Tuning a minibinder against a DUF1857 protein

The target is a DUF1857-domain-containing protein from Pterula gracilis, and the binder has 82 residues. All structures and effects on binding here are a model's predictions, not measurements.

Target sequence: MSTLTSSTSKPAPSIAATLLVNPANEETKLTIEQLWKGLERKVREPHLFVAAFKSCDIISDDGHKVVRHAHPVPGFPGPPGPMKETVYIYPNSMIYFKGEHIRVANIVSYNEAGELLLTYSFSNGIPGPFPREGTLEGETLQGAIVASAGGVDGTLKQIRKLLKADC

Starting design: MSEEEKTKAYMEALREILRNENPVENPRFVAIAFADYLSRSQMLEIFKEYAEYLKEKIAETGDPDLKRRLKQAEQIIKKLEQ

Backbone model:
Amino acid sequence: MSTLTSSTSKPAPSIAATLLVNPANEETKLTIEQLWKGLERKVREPHLFVAAFKSCDIISDDGHKVVRHAHPVPGFPGPPGPMKETVYIYPNSMIYFKGEHIRVANIVSYNEAGELLLTYSFSNGIPGPFPREGTLEGETLQGAIVASAGGVDGTLKQIRKLLKADC
Amino acid sequence: MSEEEKTKAYMEALREILRNENPVENPRFVAIAFADYLSRSQMLEIFKEYAEYLKEKIAETGDPDLKRRLKQAEQIIKKLEQ
């Protein structure tokens, strides 16, 4: 893309956020198996996890590589049309989302104490209409990191909710 | 589409997304997505509406998740009023 030939735009920040999957005050503990099943569900049904999405079309899915078109709620800011992604799944470890301007990883790991962690990594900014500068929390990199932690937290809460509903 | 019509569409999308109880996204994350598209006063209007909606739903259900979301919405309102 040669958009930079006419004007300079600020680069998207590369950021990540990590949360404990099972903090001490959490009533419902997730096993790695339950967490992973939830994360794979988010790959195929992102609209159940991200309120900004209305629906998602799965174009192809061989279990390792999923090609999807996620459709935002009408009126959501940003370019019209679906968010197109190729998603690579590495069981119990990493899910990589790749699109035109999308470089996102969901990473499962453990800390030294053996506690389960979930990380979102954004190597080309948070996908969508998110500001390149300034946030409600401030106009810093820390604000963007705080915002992305909200995405991790939301995913974990939804996995727990969906697990409960399946019973 | 006029700027007025675009703004109306952004506001309606924000209202819809905030009231989507499934998924359970953090309202702060949602607010940041609209930061470049709505003014502080437009965001404040919607978040005050949302807080009142949550108070009504809490009165009906007693749901502790809604109490948590109301606290988050109130923090956003405080930030927008600064």
């Amino acid at each position: 893309m040669s958009t930079l030939t006419s004007s300079t735009s600020k680069p998207a920040p590369s950021i990540a956020a990590t949360l404990l999957v099972n903090p001490a005050n959490e009533e419902t503990k997730l096993t790695i198996e339950q967490l992973w099943k939830g994360l794979e569900r988010k790959v195929r049904e992102p609209h159940l996890f991200v309120a900004a999405f209305k629906s998602c079309d799965i174009i192809s899915d061989d279990g390792h590589k999923v090609v999807r078109h996620a459709h935002p709620v009408p009126g959501f800011p940003g370019p019209p049309g679906p968010m197109k992604e190729t998603v690579y799944i590495y069981p119990n470890s990493m899910i990589y989302f790749k699109g035109e301007h999308i470089r996102v990883a969901n990473i499962v790991s453990y800390n030294e104490a053996g506690e389960l962690l979930l990380t979102y990594s954004f190597s080309n900014g948070i996908p969508g209409p998110f500001p390149r500068e300034g946030t409600l929390e401030g106009e810093t990199l820390q604000g963007a990191i705080v915002a992305s932690a909200g995405g991790v937290d939301g995913t974990l809460k939804q996995i727990r909710k969906l697990l409960k509903a399946d019973c | 589409m006029s700027e007025e019509e675009k703004t109306k569409a952004y506001m309606e999308a924000l209202r819809e997304i905030l009231r989507n109880e499934n998924p359970v996204e953090n309202p702060r994350f949602v607010a940041i997505a609209f930061a470049d598209y709505l003014s502080r006063s437009q965001m404040l209007e919607i978040f005050k509406e949302y807080a009142e909606y949550l108070k009504e739903k809490i009165a009906e259900t007693g749901d502790p998740d809604l109490k948590r979301r109301l606290k988050q919405a109130e923090q956003i309102i405080k930030k927008l009023e600064q």

The binder's first helix lays Tyr10, Ala13, Glu16 and Ile17 against target loops around Ala51 and Val73 to Pro77. Its second helix sets Phe29 against target Ile126, Phe130 and Ala147, and Phe34 against target Phe76 and Pro77. Binder Glu16 and Arg28 form salt bridges with target Lys54 and Glu137, respectively. Every mutation below is in the binder, and each mutant is compared with the parent sequence, the best design up to that point.

1. E25Q/A33P. Glu25 rests on target Val50 and Ala51, hydrogen bonding to the latter's backbone, and Ala33 touches target Phe130. Predicted binding is improved, and both mutations enter the parent sequence. Gln25 keeps the hydrogen bond, while Pro33 lies against target Phe76. That nonpolar contact may help offset the loss of binder Glu16's salt bridge, but neither mutation can be credited separately.

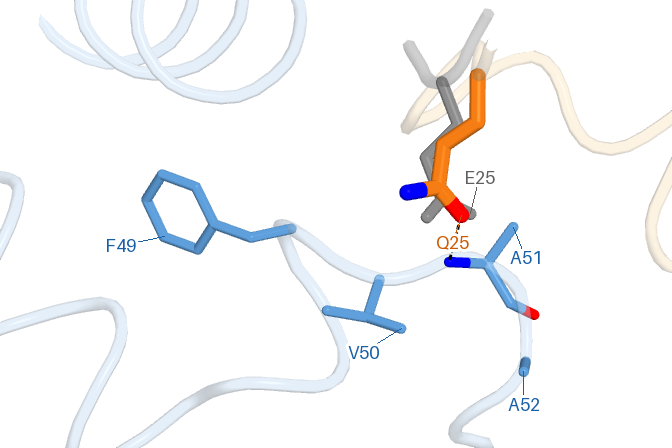
E25Q near target Val50 and Ala51, with the old side chain gray, the new one orange and target residues blue. Only one of the repeated predictions is pictured each time, with dashes for its possible hydrogen bonds; the text goes by what most predictions agree on, which may be fewer bonds.

2. P23Q. Loop residue Pro23 nestles against target Leu48, Phe49, Val50, Ala51 and Gln158. Predicted binding is essentially unchanged, so proline stays. Gln23 only grazes target Ala51, but binder Val24 gains contact with target Gly154 and Gln158, which may compensate.

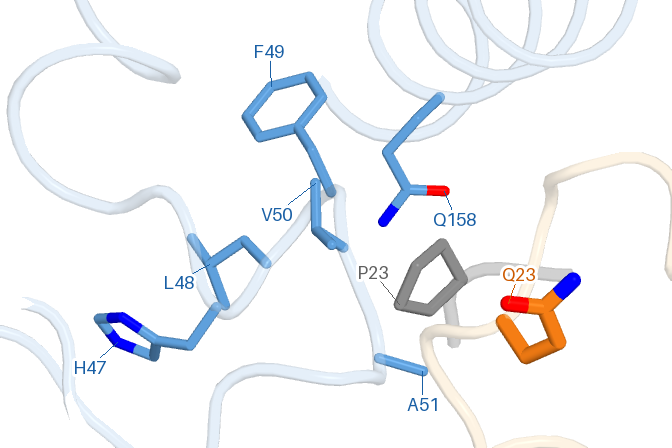
P23Q beside target Leu48 to Ala51 and Gln158.

3. P33E/K79R. Pro33 touches target Phe76, and Lys79, in the fourth helix, touches target Glu137. Predicted affinity falls sharply, and the mutant is discarded. Glu33 still meets target Phe76, while Arg79 shifts to target Leu136 and hydrogen bonds to the Thr135 backbone. A carboxylate beside an aromatic ring could be costly to desolvate, though either mutation may be responsible.

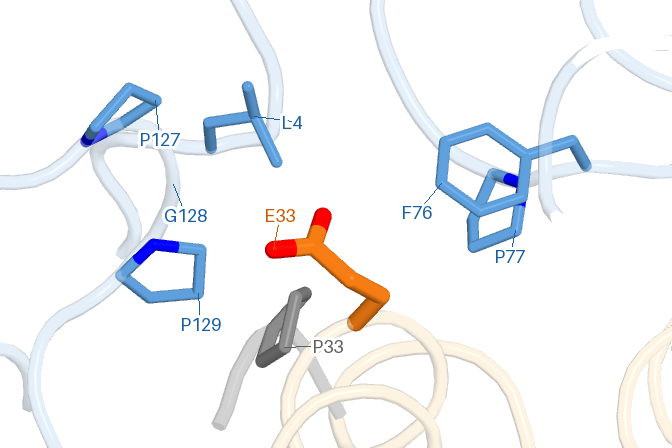
P33E near target Phe76, Pro77 and Pro129.

4. Y10E/F34H. Both original rings lie against target Pro77, and Phe34 also meets target Phe76. The pair is predicted to impair binding severely and is dropped. No reliable binding pose emerges, so new contacts cannot be read. Aromatic rings stack well on proline, and making both positions more polar plausibly weakens this patch.

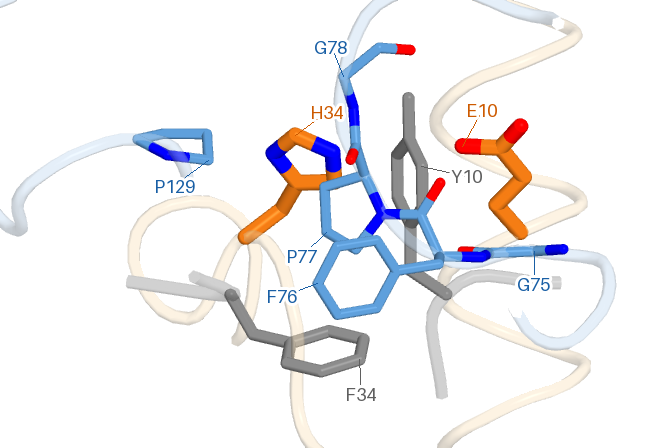
Y10E/F34H drawn on the parent's pose, beside target Phe76 and Pro77.

5. E16R/E21Y. Glu16 leans on target Val73, and the backbone of Glu21 hydrogen bonds to target Lys161. Predicted binding is greatly reduced, with no dependable placement of the binder, and the parent sequence stands. Removing acidic groups and adding an arginine may be unfavorable near target Lys54 and Lys161, but this is conjecture.

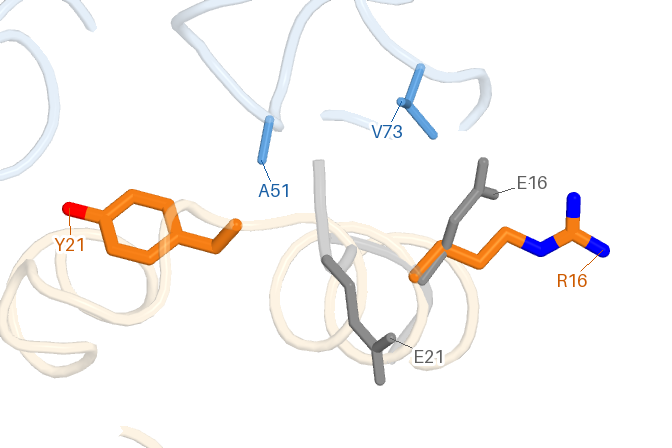
E16R/E21Y overlaid on the parent's pose, with target Ala51 and Val73.

6. P23V. Pro23 again starts against target Leu48 to Ala51 and Gln158. Predicted affinity rises, and Val23 joins the parent sequence. Valine keeps the nonpolar contacts with target Leu48 to Ala51, and the backbones of binder Asn22 and Val24 now hydrogen bond to target Gln158. It probably preserves the packing that glutamine gives up while freeing the loop from proline's constraint.

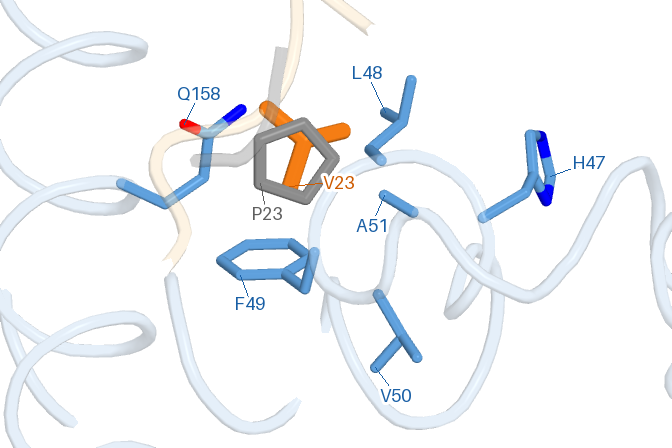
P23V alongside target Leu48, Phe49, Val50 and Ala51.

7. I32M. Ile32, in the second helix, contacts target Pro131 and Ala147. The swap leaves predicted binding about where it was and is not adopted. Met32 reaches target Ile126 instead, apparently trading one hydrophobic contact for a comparable one.

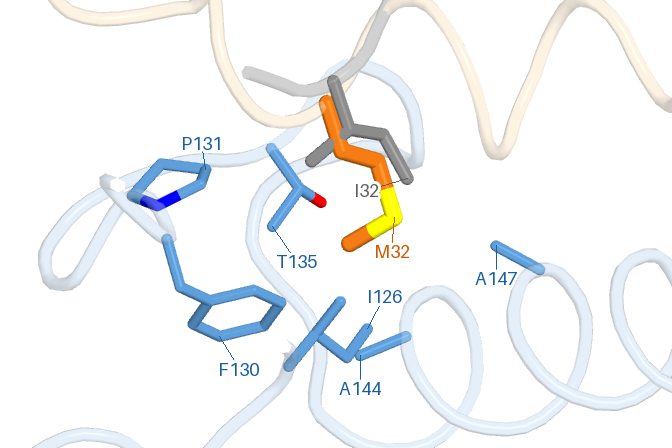
I32M among target Ile126, Pro131 and Ala147.

8. I76K. The binder's Ile76, in the fourth helix, just brushes target Leu136. Predicted affinity holds steady, and isoleucine remains. Lys76 finds no lasting partner on the target, suggesting that this peripheral position contributes little.

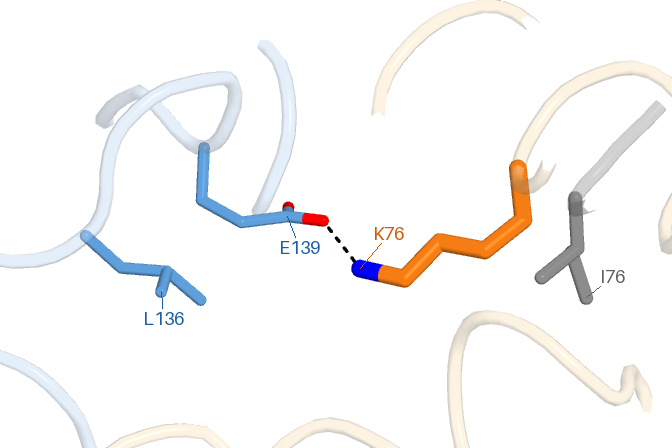
I76K near target Leu136 and Glu139.

9. Y10H. Tyr10 lies on target Pro77. Predicted binding is unchanged, and the parent keeps tyrosine. His10 still covers that proline and adds a hydrogen bond to the backbone of target Gly75. A smaller polar ring seems adequate here, although an extra hydrogen bond need not bring a net gain.

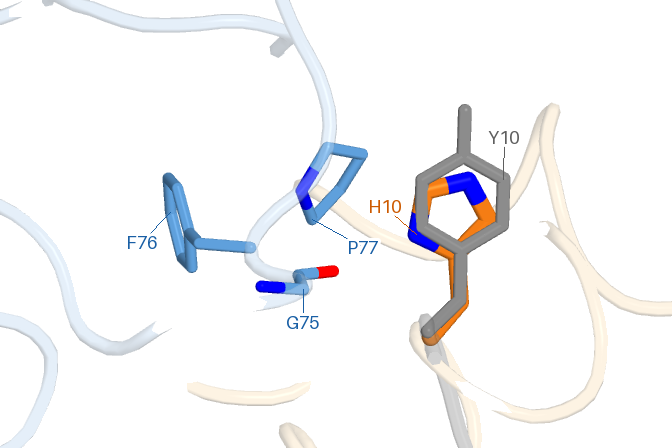
Y10H next to target Gly75, Phe76 and Pro77.

10. E16D/I17L/N26A/K79S. Glu16 touches target Val73, and Ile17 sits among target Ala51, Ala52, Val73 and Phe76. Asn26 meets target Gly150, while Lys79 forms a salt bridge with target Glu137. Predicted affinity falls steeply, and none of these is kept. The binder has no convincing pose. Shortened side chains, a reshaped hydrophobic contact and removal of the salt bridge could all contribute.

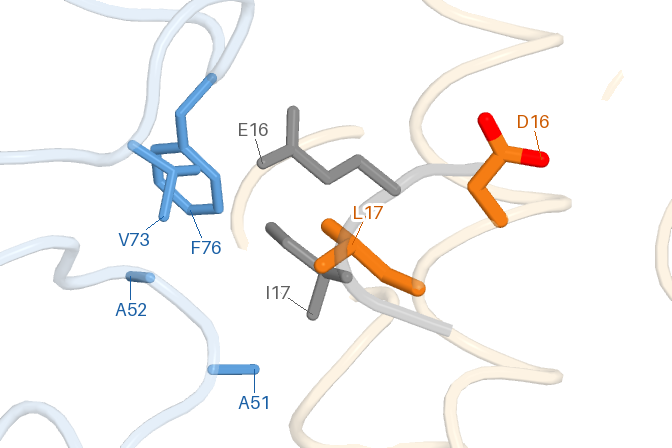
E16D and I17L with target Ala51, Ala52, Val73 and Phe76.

11. V24H/N26T. Val24 contacts target Lys157 and Gln158, bonding to the latter through its backbone, and Asn26 touches target Gly150. Predicted binding is reduced, so both are rejected. His24 spreads along the target helix from Gly154 to Lys161 but loses the hydrogen bond, and Thr26 only skims target Gly150 and Asp153. Binder Phe29 also leaves target Ala147, so the loop may seat its neighbors less well.

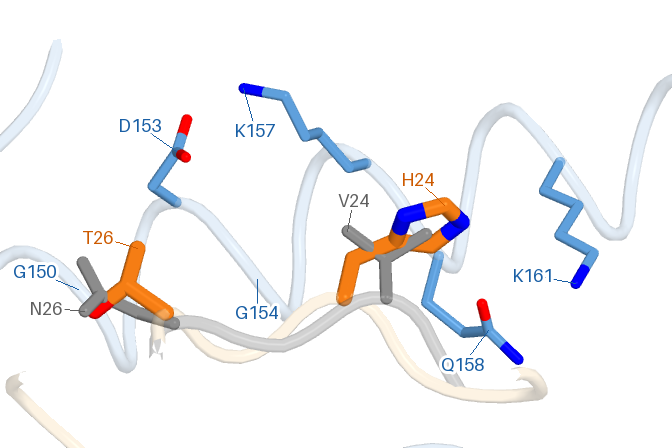
V24H/N26T along the target helix from Gly150 to Lys161.

12. I17N/N22H/V24L/F29Y. Ile17 fills its nonpolar site between the target loops, and the backbones of Asn22 and Val24 bond to target Gln158. Phe29 covers target Ala147, Ser148, Gly150 and Gly151. This mutant is predicted to impair binding strongly and is set aside. His22 and Leu24 retain the backbone bonds, but Asn17 touches only target Ala51, and Tyr29 loses target Ala147. Poorer hydrophobic packing is a likely cause, though no mutation is isolated.

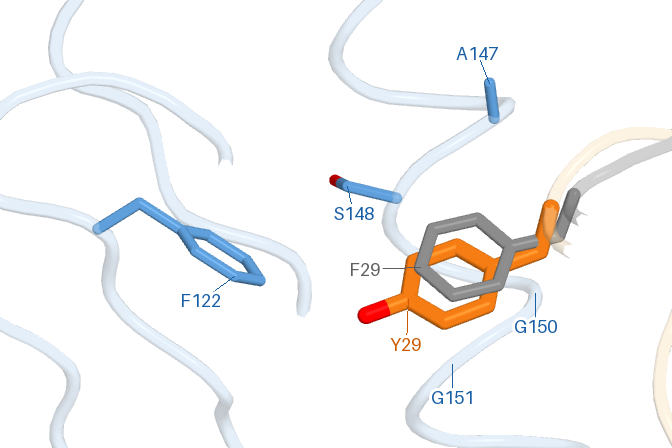
F29Y over target Ala147, Ser148, Gly150 and Gly151.

13. Y10H/Q25H/I32M/A35L. Tyr10 rests on target Pro77, and Gln25 now only grazes target Ala51. Ile32 touches target Pro131 and Ala147, and Ala35 also meets Pro131. Predicted binding is improved, and all four are carried forward. His10 bonds to the target Gly75 backbone, His25 stays marginal, Met32 spans target Ile126 and Ala147, and Leu35 reaches target Leu136 and Glu137. Since Y10H and I32M were each neutral alone, leucine's longer reach is an attractive explanation, but His25 or the combination may matter.

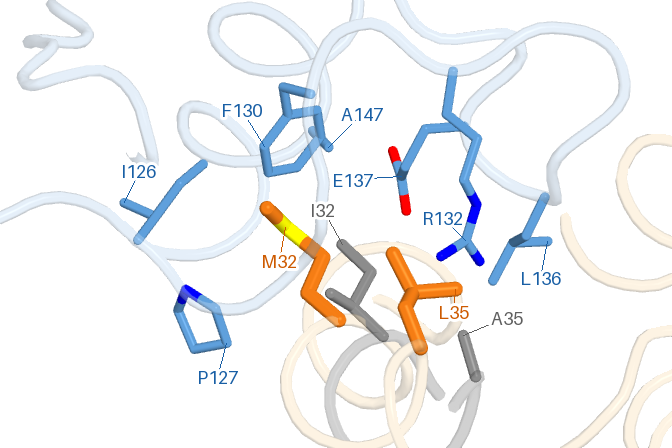
I32M and A35L near target Ile126, Leu136, Glu137 and Ala147.

14. A13I/V23N/F29M/Y37T. Ala13 faces target Gly75, Val23 lies along target Leu48 to Ala51, and Tyr37 touches target Pro77. Phe29 contacts target Phe122 and the helix around Ala147. Predicted affinity drops a long way, leaving the parent in place. The binder shifts: Ile13 adds target Phe76, Asn23 keeps only target Ala51, with a bond to its backbone, and Met29 and Thr37 scarcely touch the target. Added bulk at position 13 and lost packing elsewhere may together unseat it.

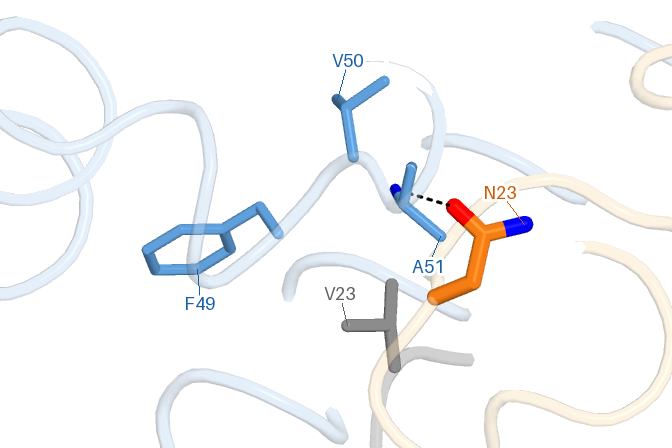
V23N with target Phe49, Val50 and Ala51, the old binder overlaid on the new pose.

15. P33N. Pro33 sits against target Phe76. There is no appreciable change in predicted binding, and proline is retained. Asn33 holds that contact and adds target Pro129. The proline ring therefore seems dispensable, and a small, uncharged polar residue is tolerated.

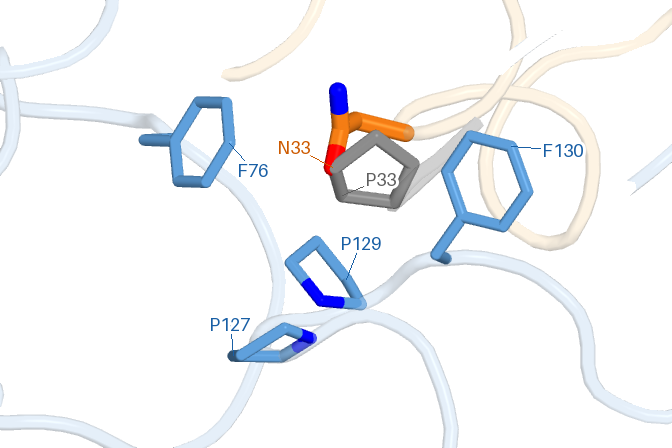
P33N beside target Phe76 and Pro129.

16. I17Y. Ile17 bridges target Ala51 and Ala52 on one loop and Val73 and Phe76 on another. Predicted binding is sharply reduced, so isoleucine stays. Tyr17 hydrogen bonds to the target Phe76 backbone but abandons both alanines, and binder Val23 loses target Ala51 too. The long ring probably cannot fit a site suited to a compact, branched side chain.

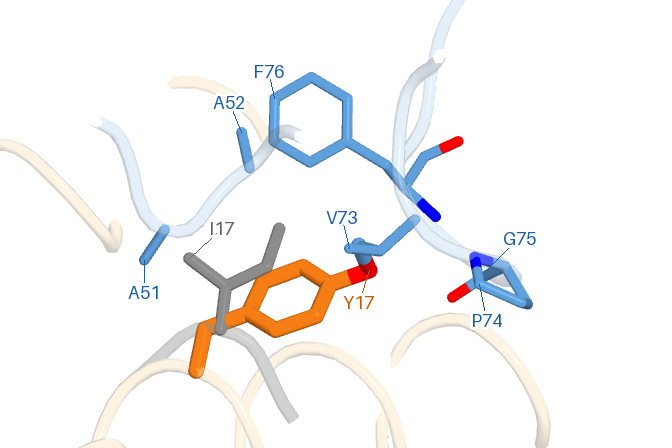
I17Y amid target Ala51, Ala52, Val73 and Phe76.

17. E16L/N20S/E21I/N26K. Glu16, Asn20 and Asn26 touch target Val73, Ala51 and Gly150, respectively, and the Glu21 backbone bonds to target Lys161. The set is predicted to impair binding heavily and goes no further. Without a credible pose, contacts offer no explanation. As in mutant 5, both glutamates are removed and a positive charge is added, which may suit the nearby target lysines poorly.

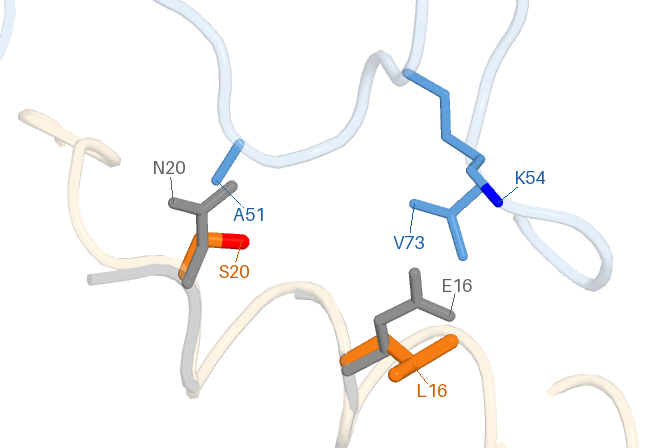
E16L and N20S placed on the parent's pose, near target Ala51, Lys54 and Val73.

18. F29V/F34I. Phe29 spans target Phe122, Ala147, Ser148, Gly150 and Gly151, while Phe34 lies on target Phe76 and Pro77. Predicted affinity falls markedly, and both phenylalanines are kept. Ile34 retains its partners, but Val29 reaches only target Ala147 and Gly150. Glycines leave a flat helix surface that a ring covers well, so valine is probably too small, though F34I may share the cost.

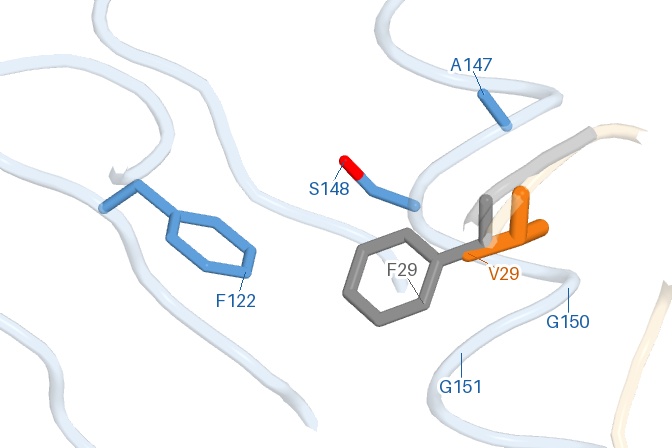
F29V against target Phe122, Ala147, Gly150 and Gly151.

The best design is mutant 13, carrying Y10H/P23V/E25H/I32M/A33P/A35L relative to the start. Its predicted binding is greatly improved over the starting design, and its interface is modelled with confidence.

Final sequence: MSEEEKTKAHMEALREILRNENVVHNPRFVAMPFLDYLSRSQMLEIFKEYAEYLKEKIAETGDPDLKRRLKQAEQIIKKLEQ

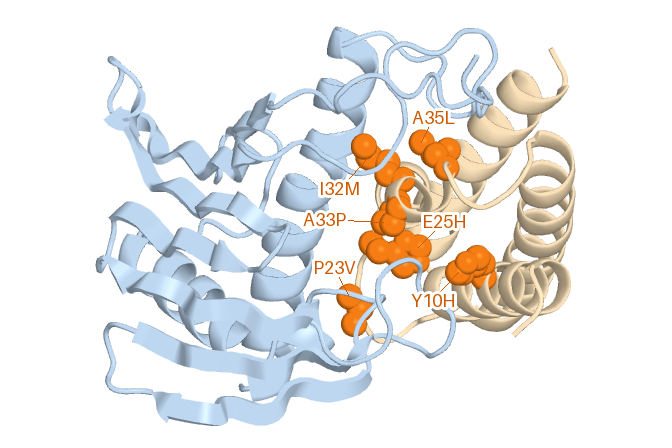
The final complex, with the target pale blue, the binder pale orange and side chains that differ from the start as orange spheres.

For this target, the predictions favor closely fitted nonpolar side chains. Binder position 17 suits isoleucine, between target Ala51 and Phe76, and position 23 suits valine, along target Leu48 to Ala51. Phenylalanine is favored at 29, over the target's glycine-rich helix face, and at 34, on target Phe76 and Pro77, although both were only changed alongside other residues. Leucine at 35 extends the interface to target Leu136. Around these, the preferred design keeps loop backbone hydrogen bonds to target Gln158 and Lys161, and binder Arg28's salt bridge to target Glu137.

There is latitude at binder position 10 (tyrosine or histidine), 32 (isoleucine or methionine), 33 (proline or asparagine) and 76. The predictions argue most directly against tyrosine at 17. More tentatively, they disfavor shrinking the rings at 29 and 34, placing an acid at 10 or 33, and removing Glu16 and Glu21 together.